# Designing a nanobody against a bacterial proteasome subunit

The target was a bacterial proteasome subunit: MTFCVGIRVEEGVVALADTQIVLGSERISKQKLAALDYADDSLFAMTSGLRSVRDKSLTYLGEQLQDQSEPIDRMYKIVNMFGDQLRRVREEDGAALAEAGLRFNTNAIIGGGLHADPSPQLFYVYPQGNWIECAPDSPYFIIGRTTY

The starting nanobody, numbered sequentially along its chain: QVQLQESGGGLVQAGGSLRLSCAASGHKYPFSLMGWFRQAPGKEREFVGAIASIGGSTSYADSVKDRFTISRDNAKNTVYLEMNNLKPEDTAVYYCAAAWYTWDDRSDPDDYAYWGQGTQVTVSS

Every structure here came from a model, and every effect on binding was computed from it rather than measured.

## Design 1: Tyr29 to Ser, Tyr101 to Lys

We began with the binder's Tyr29, in CDR1, which lay against target Tyr38, Ala39 and Gln66. Tyr101, in CDR3, contacted target Ala34, Leu36 and Leu58. Changing them to serine and lysine was predicted to diminish binding greatly. No reliable pose emerged. Losing aromatic cover over nonpolar surface probably hurt, though either mutation could have been responsible.

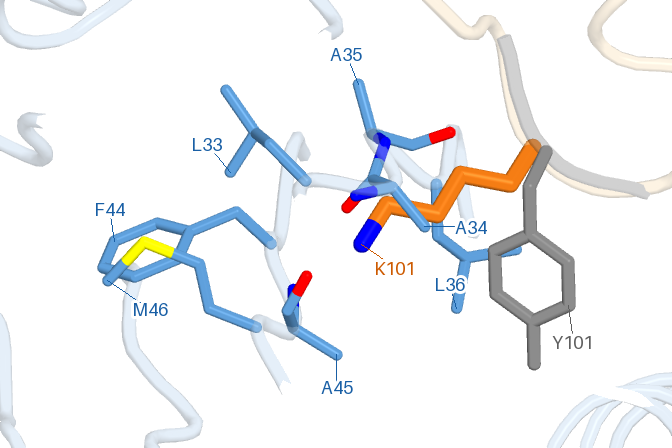
Tyr101 to Lys, overlaid on the earlier pose near target Ala34, Ala35 and Leu36, with the old side chain gray, the new one orange and target residues blue. Dashes in these pictures mark polar contacts in a single prediction; a bond that most other predictions lack is treated as absent in the text.

## Design 2: His27 to Tyr, Trp100 to Tyr

In CDR1, His27 only grazed target Gln66, while Trp100 in CDR3 rested on a target helix at Gly62 and Gln66. With tyrosine at both positions, predicted binding was sharply reduced. The model could not place this variant with confidence. A smaller ring may have covered the helix less well, but the mutations could not be separated.

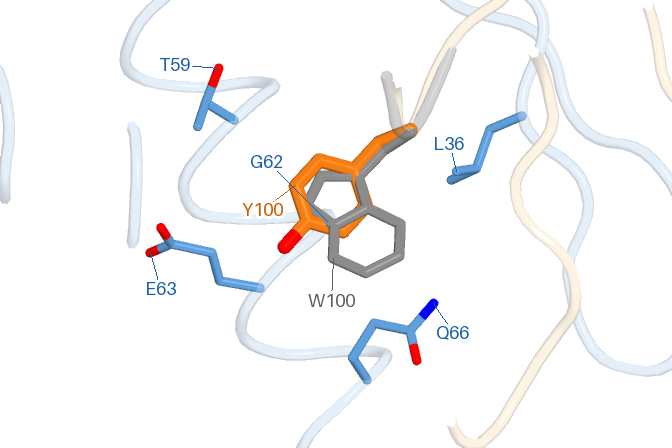
Trp100 to Tyr beside target Thr59, Gly62 and Gln66.

## Design 3: Trp100 to Lys

Here only the tryptophan over target Gly62 and Gln66 changed. The lysine variant was a far poorer predicted binder, with no dependable pose. Glycine leaves an open patch on a helix, which a broad, flat ring presumably fills better than a flexible, charged chain.

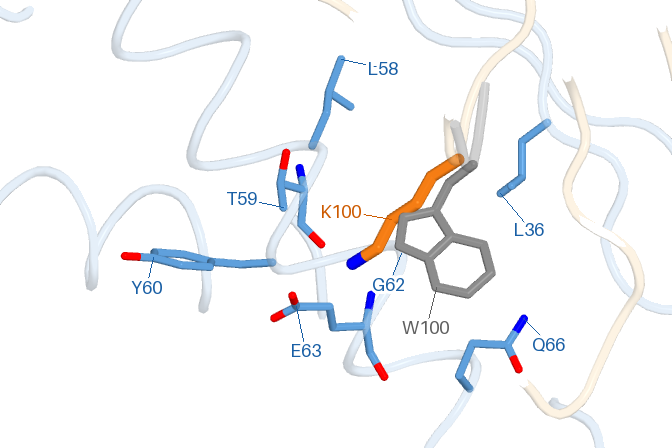
Trp100 to Lys, overlaid on the earlier pose near target Thr59, Gly62 and Gln66.

## Design 4: Ile54 to Arg, Trp103 to Thr

The binder's Ile54, in CDR2, touched target Asp37. Trp103, in CDR3, spread across target Gln31, Leu33, Ala34, Arg54 and Leu58. The pair of mutations was predicted to boost binding, and this design became the incumbent.

The new arginine only brushed target Asp37 and Asp40, and Thr103 kept just Gln31 and Ala34. Elsewhere, binder Ser32 gained a hydrogen bond to the target's Asp37 backbone and Trp100 reached Thr59, while Tyr101 lost its hydrogen bonds to the backbone of Leu58 and Gly62. Positive charge near acidic residues may have helped, as may a resettling of CDR3.

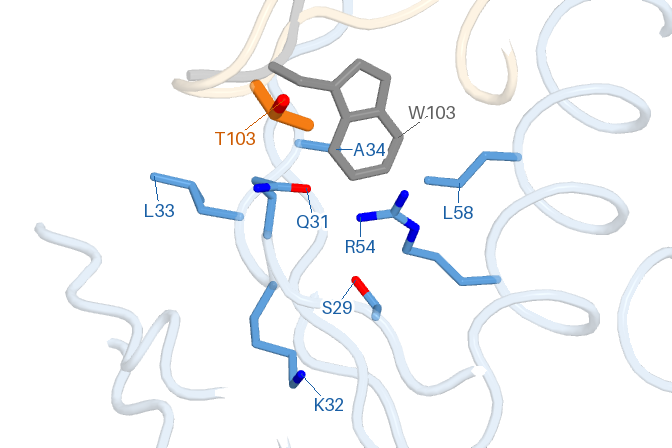
Trp103 to Thr near target Gln31, Leu33, Ala34 and Leu58.

## Design 5: Ser32 to Thr

Next came CDR1's Ser32, with its hydrogen bond to the backbone of target Asp37. Threonine was expected to enhance affinity, so it was carried forward. It kept the bond and also nestled against Asp37, suggesting that the extra methyl group filled a little spare room.

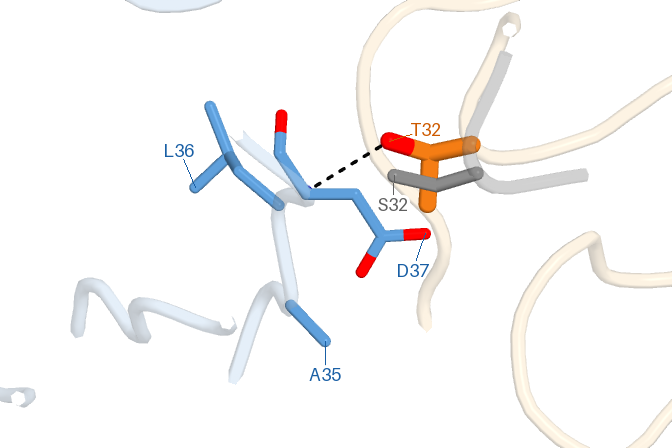
Ser32 to Thr beside target Ala35, Leu36 and Asp37.

## Design 6: Trp100 to Asn

By now, binder Trp100 covered target Thr59, Gly62 and Gln66. With asparagine there, the nanobody was predicted to bind much worse than the incumbent. Asn100 reached only Gly62, and new contacts from binder His27 to Gln66 did not compensate. As with lysine and tyrosine, the likely problem was the loss of tryptophan's broad face.

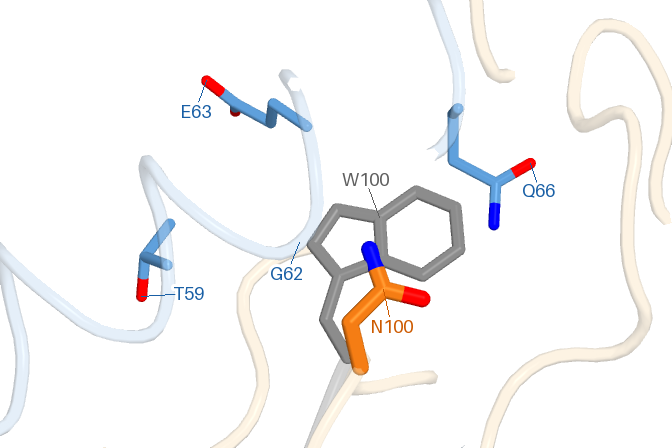
Trp100 to Asn near target Thr59, Gly62 and Gln66.

## Design 7: Tyr101 to Asp

The binder's Tyr101 lay against target Ala34, Leu36 and Leu58 and hydrogen-bonded to Asp55. Aspartate was expected to reduce affinity severely. The pose became uncertain, but a short, negative side chain would plausibly suit neither the leucines nor the acidic Asp55.

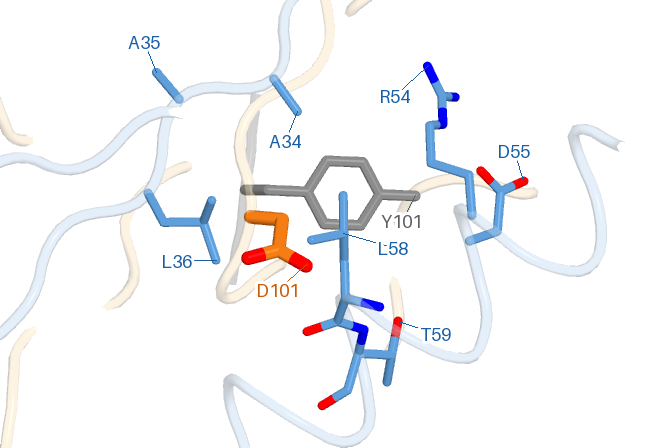
Tyr101 to Asp, overlaid on the earlier pose near target Leu36, Asp55 and Leu58.

## Design 8: Tyr29 to Val, Arg54 to Tyr

Binder Tyr29 still met target Tyr38, Ala39 and Gln66. The binder's Arg54 now touched Asp37 and hydrogen-bonded to Ser42 and the Asp40 backbone. Together, valine and tyrosine made a much poorer predicted binder. No trustworthy pose was found, so we could only suspect that losing both a ring and a well-placed positive charge was costly.

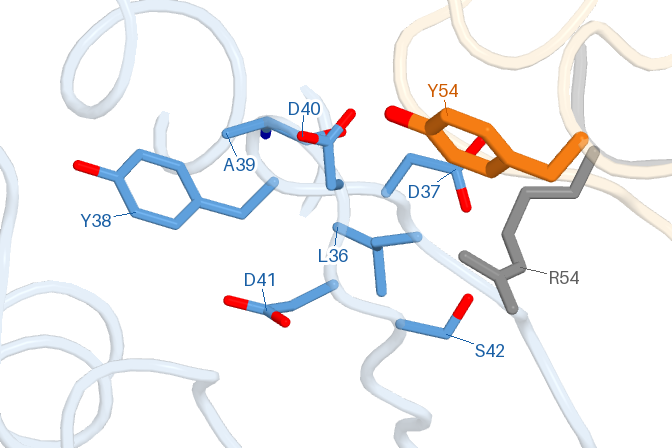
Binder Arg54 to Tyr, overlaid on the earlier pose near target Asp37, Asp40, Asp41 and Ser42.

## Design 9: Tyr101 to Ser, Asp108 to Glu

Both mutations fell in CDR3, where Tyr101 met the target's leucines and Asp55, and Asp108 formed a salt bridge with target Arg51. Predicted binding fell steeply. Ser101 scarcely reached the surface tyrosine had covered. Glu108 still touched Arg51 but shifted its salt bridge to target Lys30, and binder Asp111 lost its bridge to target Arg54. The missing ring was a likely cause, though glutamate may have contributed.

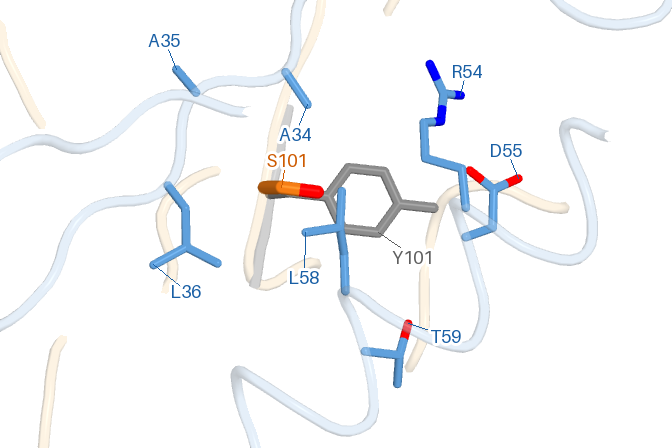
Tyr101 to Ser near target Ala34, Leu36, Asp55 and Leu58.

## Design 10: Asp104 to Pro

Asp104, in CDR3, made only glancing contact with target Gln31. Proline left predicted binding essentially unchanged, and the incumbent stayed. The ring settled against Gln31, but this peripheral contact apparently mattered little.

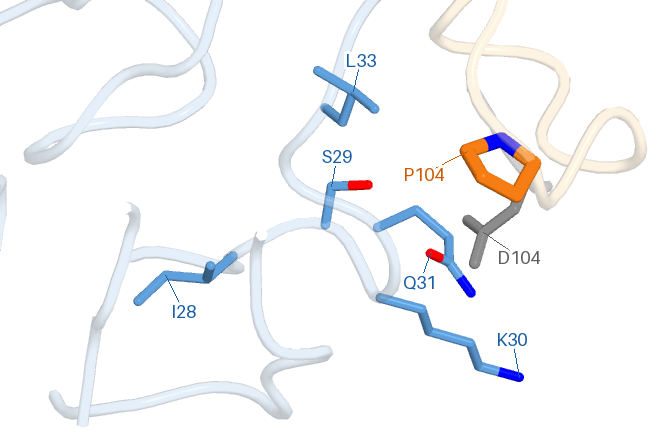
Asp104 to Pro near target Lys30 and Gln31.

## Design 11: Ala99 to Ser, Asp111 to Thr

In CDR3, Ala99 had no steady target contact. Asp111 formed salt bridges with target Arg51 and Arg54, but also sat close to the negative Asp55. Predicted binding was improved, making this the new incumbent.

Thr111 hydrogen-bonded to Arg51, while Ser99 still made no lasting contact. Relieving repulsion from Asp55 may have outweighed the lost salt bridges, although an indirect effect of serine remained possible.

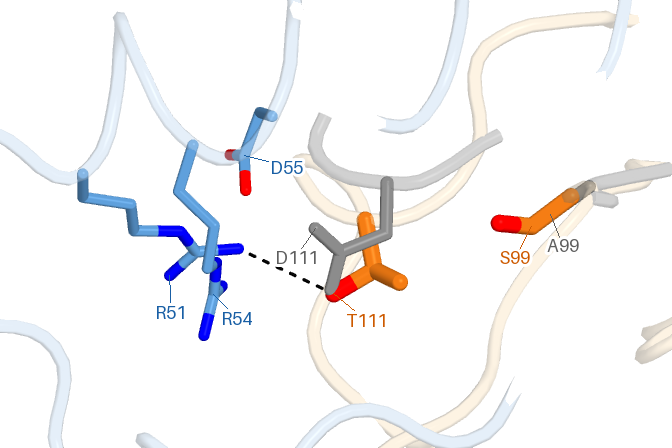
Asp111 to Thr and Ala99 to Ser, with target Arg51, Arg54 and Asp55.

## Design 12: Tyr29 to Val

This time the binder's Tyr29, against target Tyr38, Ala39 and Gln66, changed alone. The variant was predicted to bind worse. Valine touched only Gln66, binder Lys28 lost its hydrogen bond to the target's Gln68 backbone, and Trp100 lost Thr59. Valine, like serine, was probably too short to span this site.

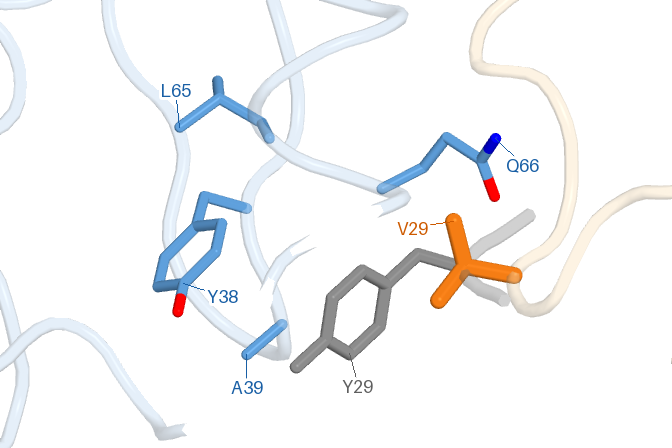
Tyr29 to Val near target Tyr38, Ala39 and Gln66.

## Design 13: Asp110 to Ser

CDR3's Asp110 sat at the fringe of target Arg51 and Asp55. With serine, expected affinity was about the same, and the mutation was not kept. Ser110 gained a hydrogen bond to Arg51, perhaps too exposed to water to add much.

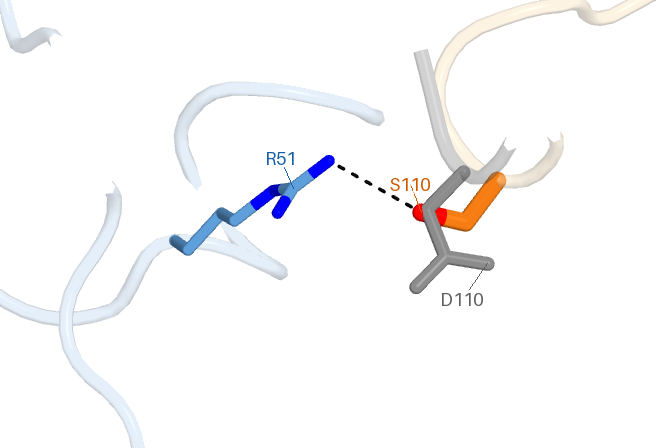
Asp110 to Ser beside target Arg51.

## Design 14: Asp104 to Tyr, Thr111 to Trp

Binder Asp104 skimmed target Gln31, and Thr111 hydrogen-bonded to Arg51. Installing aromatic rings at both was predicted to diminish binding. Tyr104 leaned on target Lys30 and Trp111 on target Arg51, Arg54 and Asp55, but the hydrogen bond was gone and binder Thr103 lost Gln31. Covering charged groups with bulky rings may have cost more than it gained.

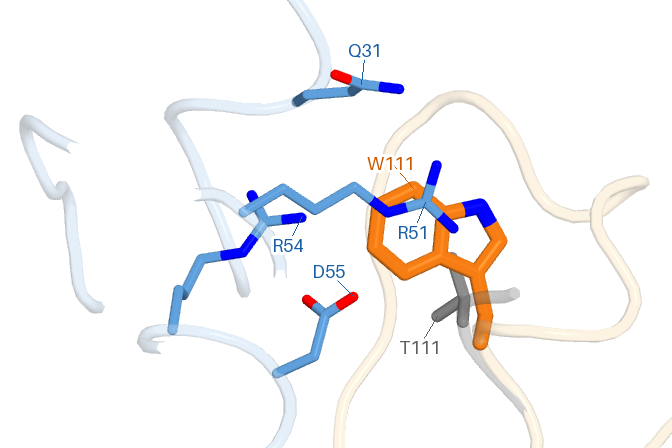
Thr111 to Trp near target Arg51, Arg54 and Asp55.

## Design 15: Ala113 to Ser

Ala113, in CDR3, lightly touched target Thr59. Serine made no appreciable difference to predicted binding, so the incumbent stood. It did hydrogen-bond to Thr59, possibly just replacing a bond to water.

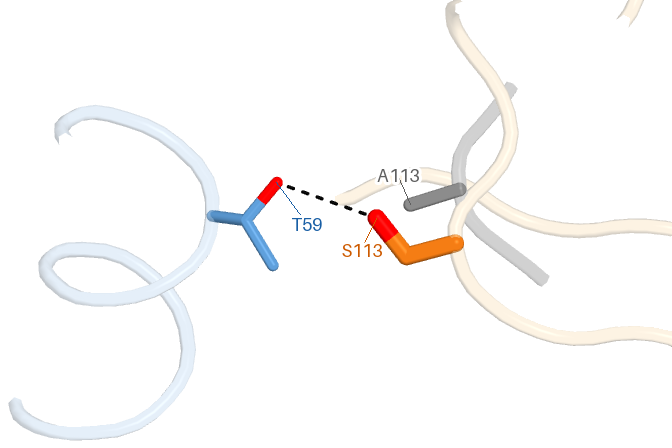
Ala113 to Ser beside target Thr59.

## Design 16: Tyr101 to Asp

In the incumbent, Tyr101 lay against target Leu36, Asp55 and Leu58, with a hydrogen bond to Asp55. Aspartate in this background was predicted to bind far worse, again without a credible pose. Since lysine and serine had also appeared in much poorer predicted binders, losing the ring probably mattered beyond any charge clash.

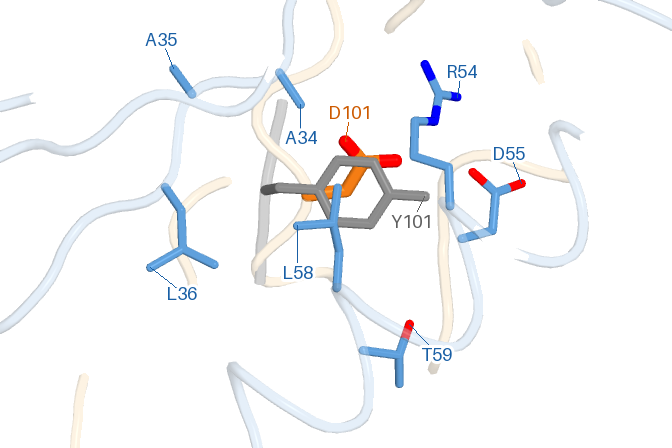
Tyr101 to Asp, overlaid on the earlier pose near target Leu36, Asp55 and Leu58.

## What this target wants from a binder

The best was design 11, a far better predicted binder than the start. It carried Ser32 to Thr, Ile54 to Arg, Ala99 to Ser, Trp103 to Thr and Asp111 to Thr.

Its sequence was: QVQLQESGGGLVQAGGSLRLSCAASGHKYPFTLMGWFRQAPGKEREFVGAIASRGGSTSYADSVKDRFTISRDNAKNTVYLEMNNLKPEDTAVYYCAASWYTTDDRSDPDTYAYWGQGTQVTVSS

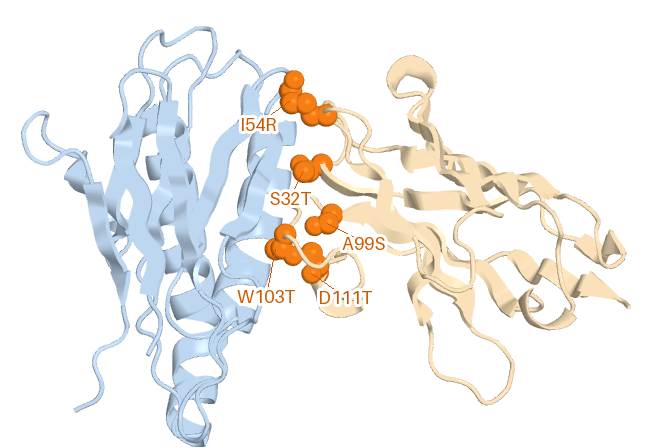
The final complex, with the target pale blue, the binder pale orange and side chains that differ from the start as orange spheres.

The predictions favored keeping the binder's aromatic core: Tyr29 against target Tyr38, Ala39 and Gln66, Trp100 over Thr59, Gly62 and Gln66, and Tyr101 against Leu36, Asp55 and Leu58. Every design that replaced one of them had lower predicted affinity.

Around that core, they favored binder Thr32 against target Asp37. Binder Arg54, which ended in a salt bridge with Asp37, and the compact Thr103 were favored as a pair. So were Ser99 and the small, neutral Thr111 beside target Arg51 and Asp55. Binder Thr102's backbone bond to target Ala35 and Asp108's salt bridge with Arg51 were present at both start and finish.

The predictions argued against smaller or charged replacements in the core, and against adding bulky rings at binder positions 104 and 111 together. Extra hydrogen bonds from positions 110 and 113 brought no clear predicted gain.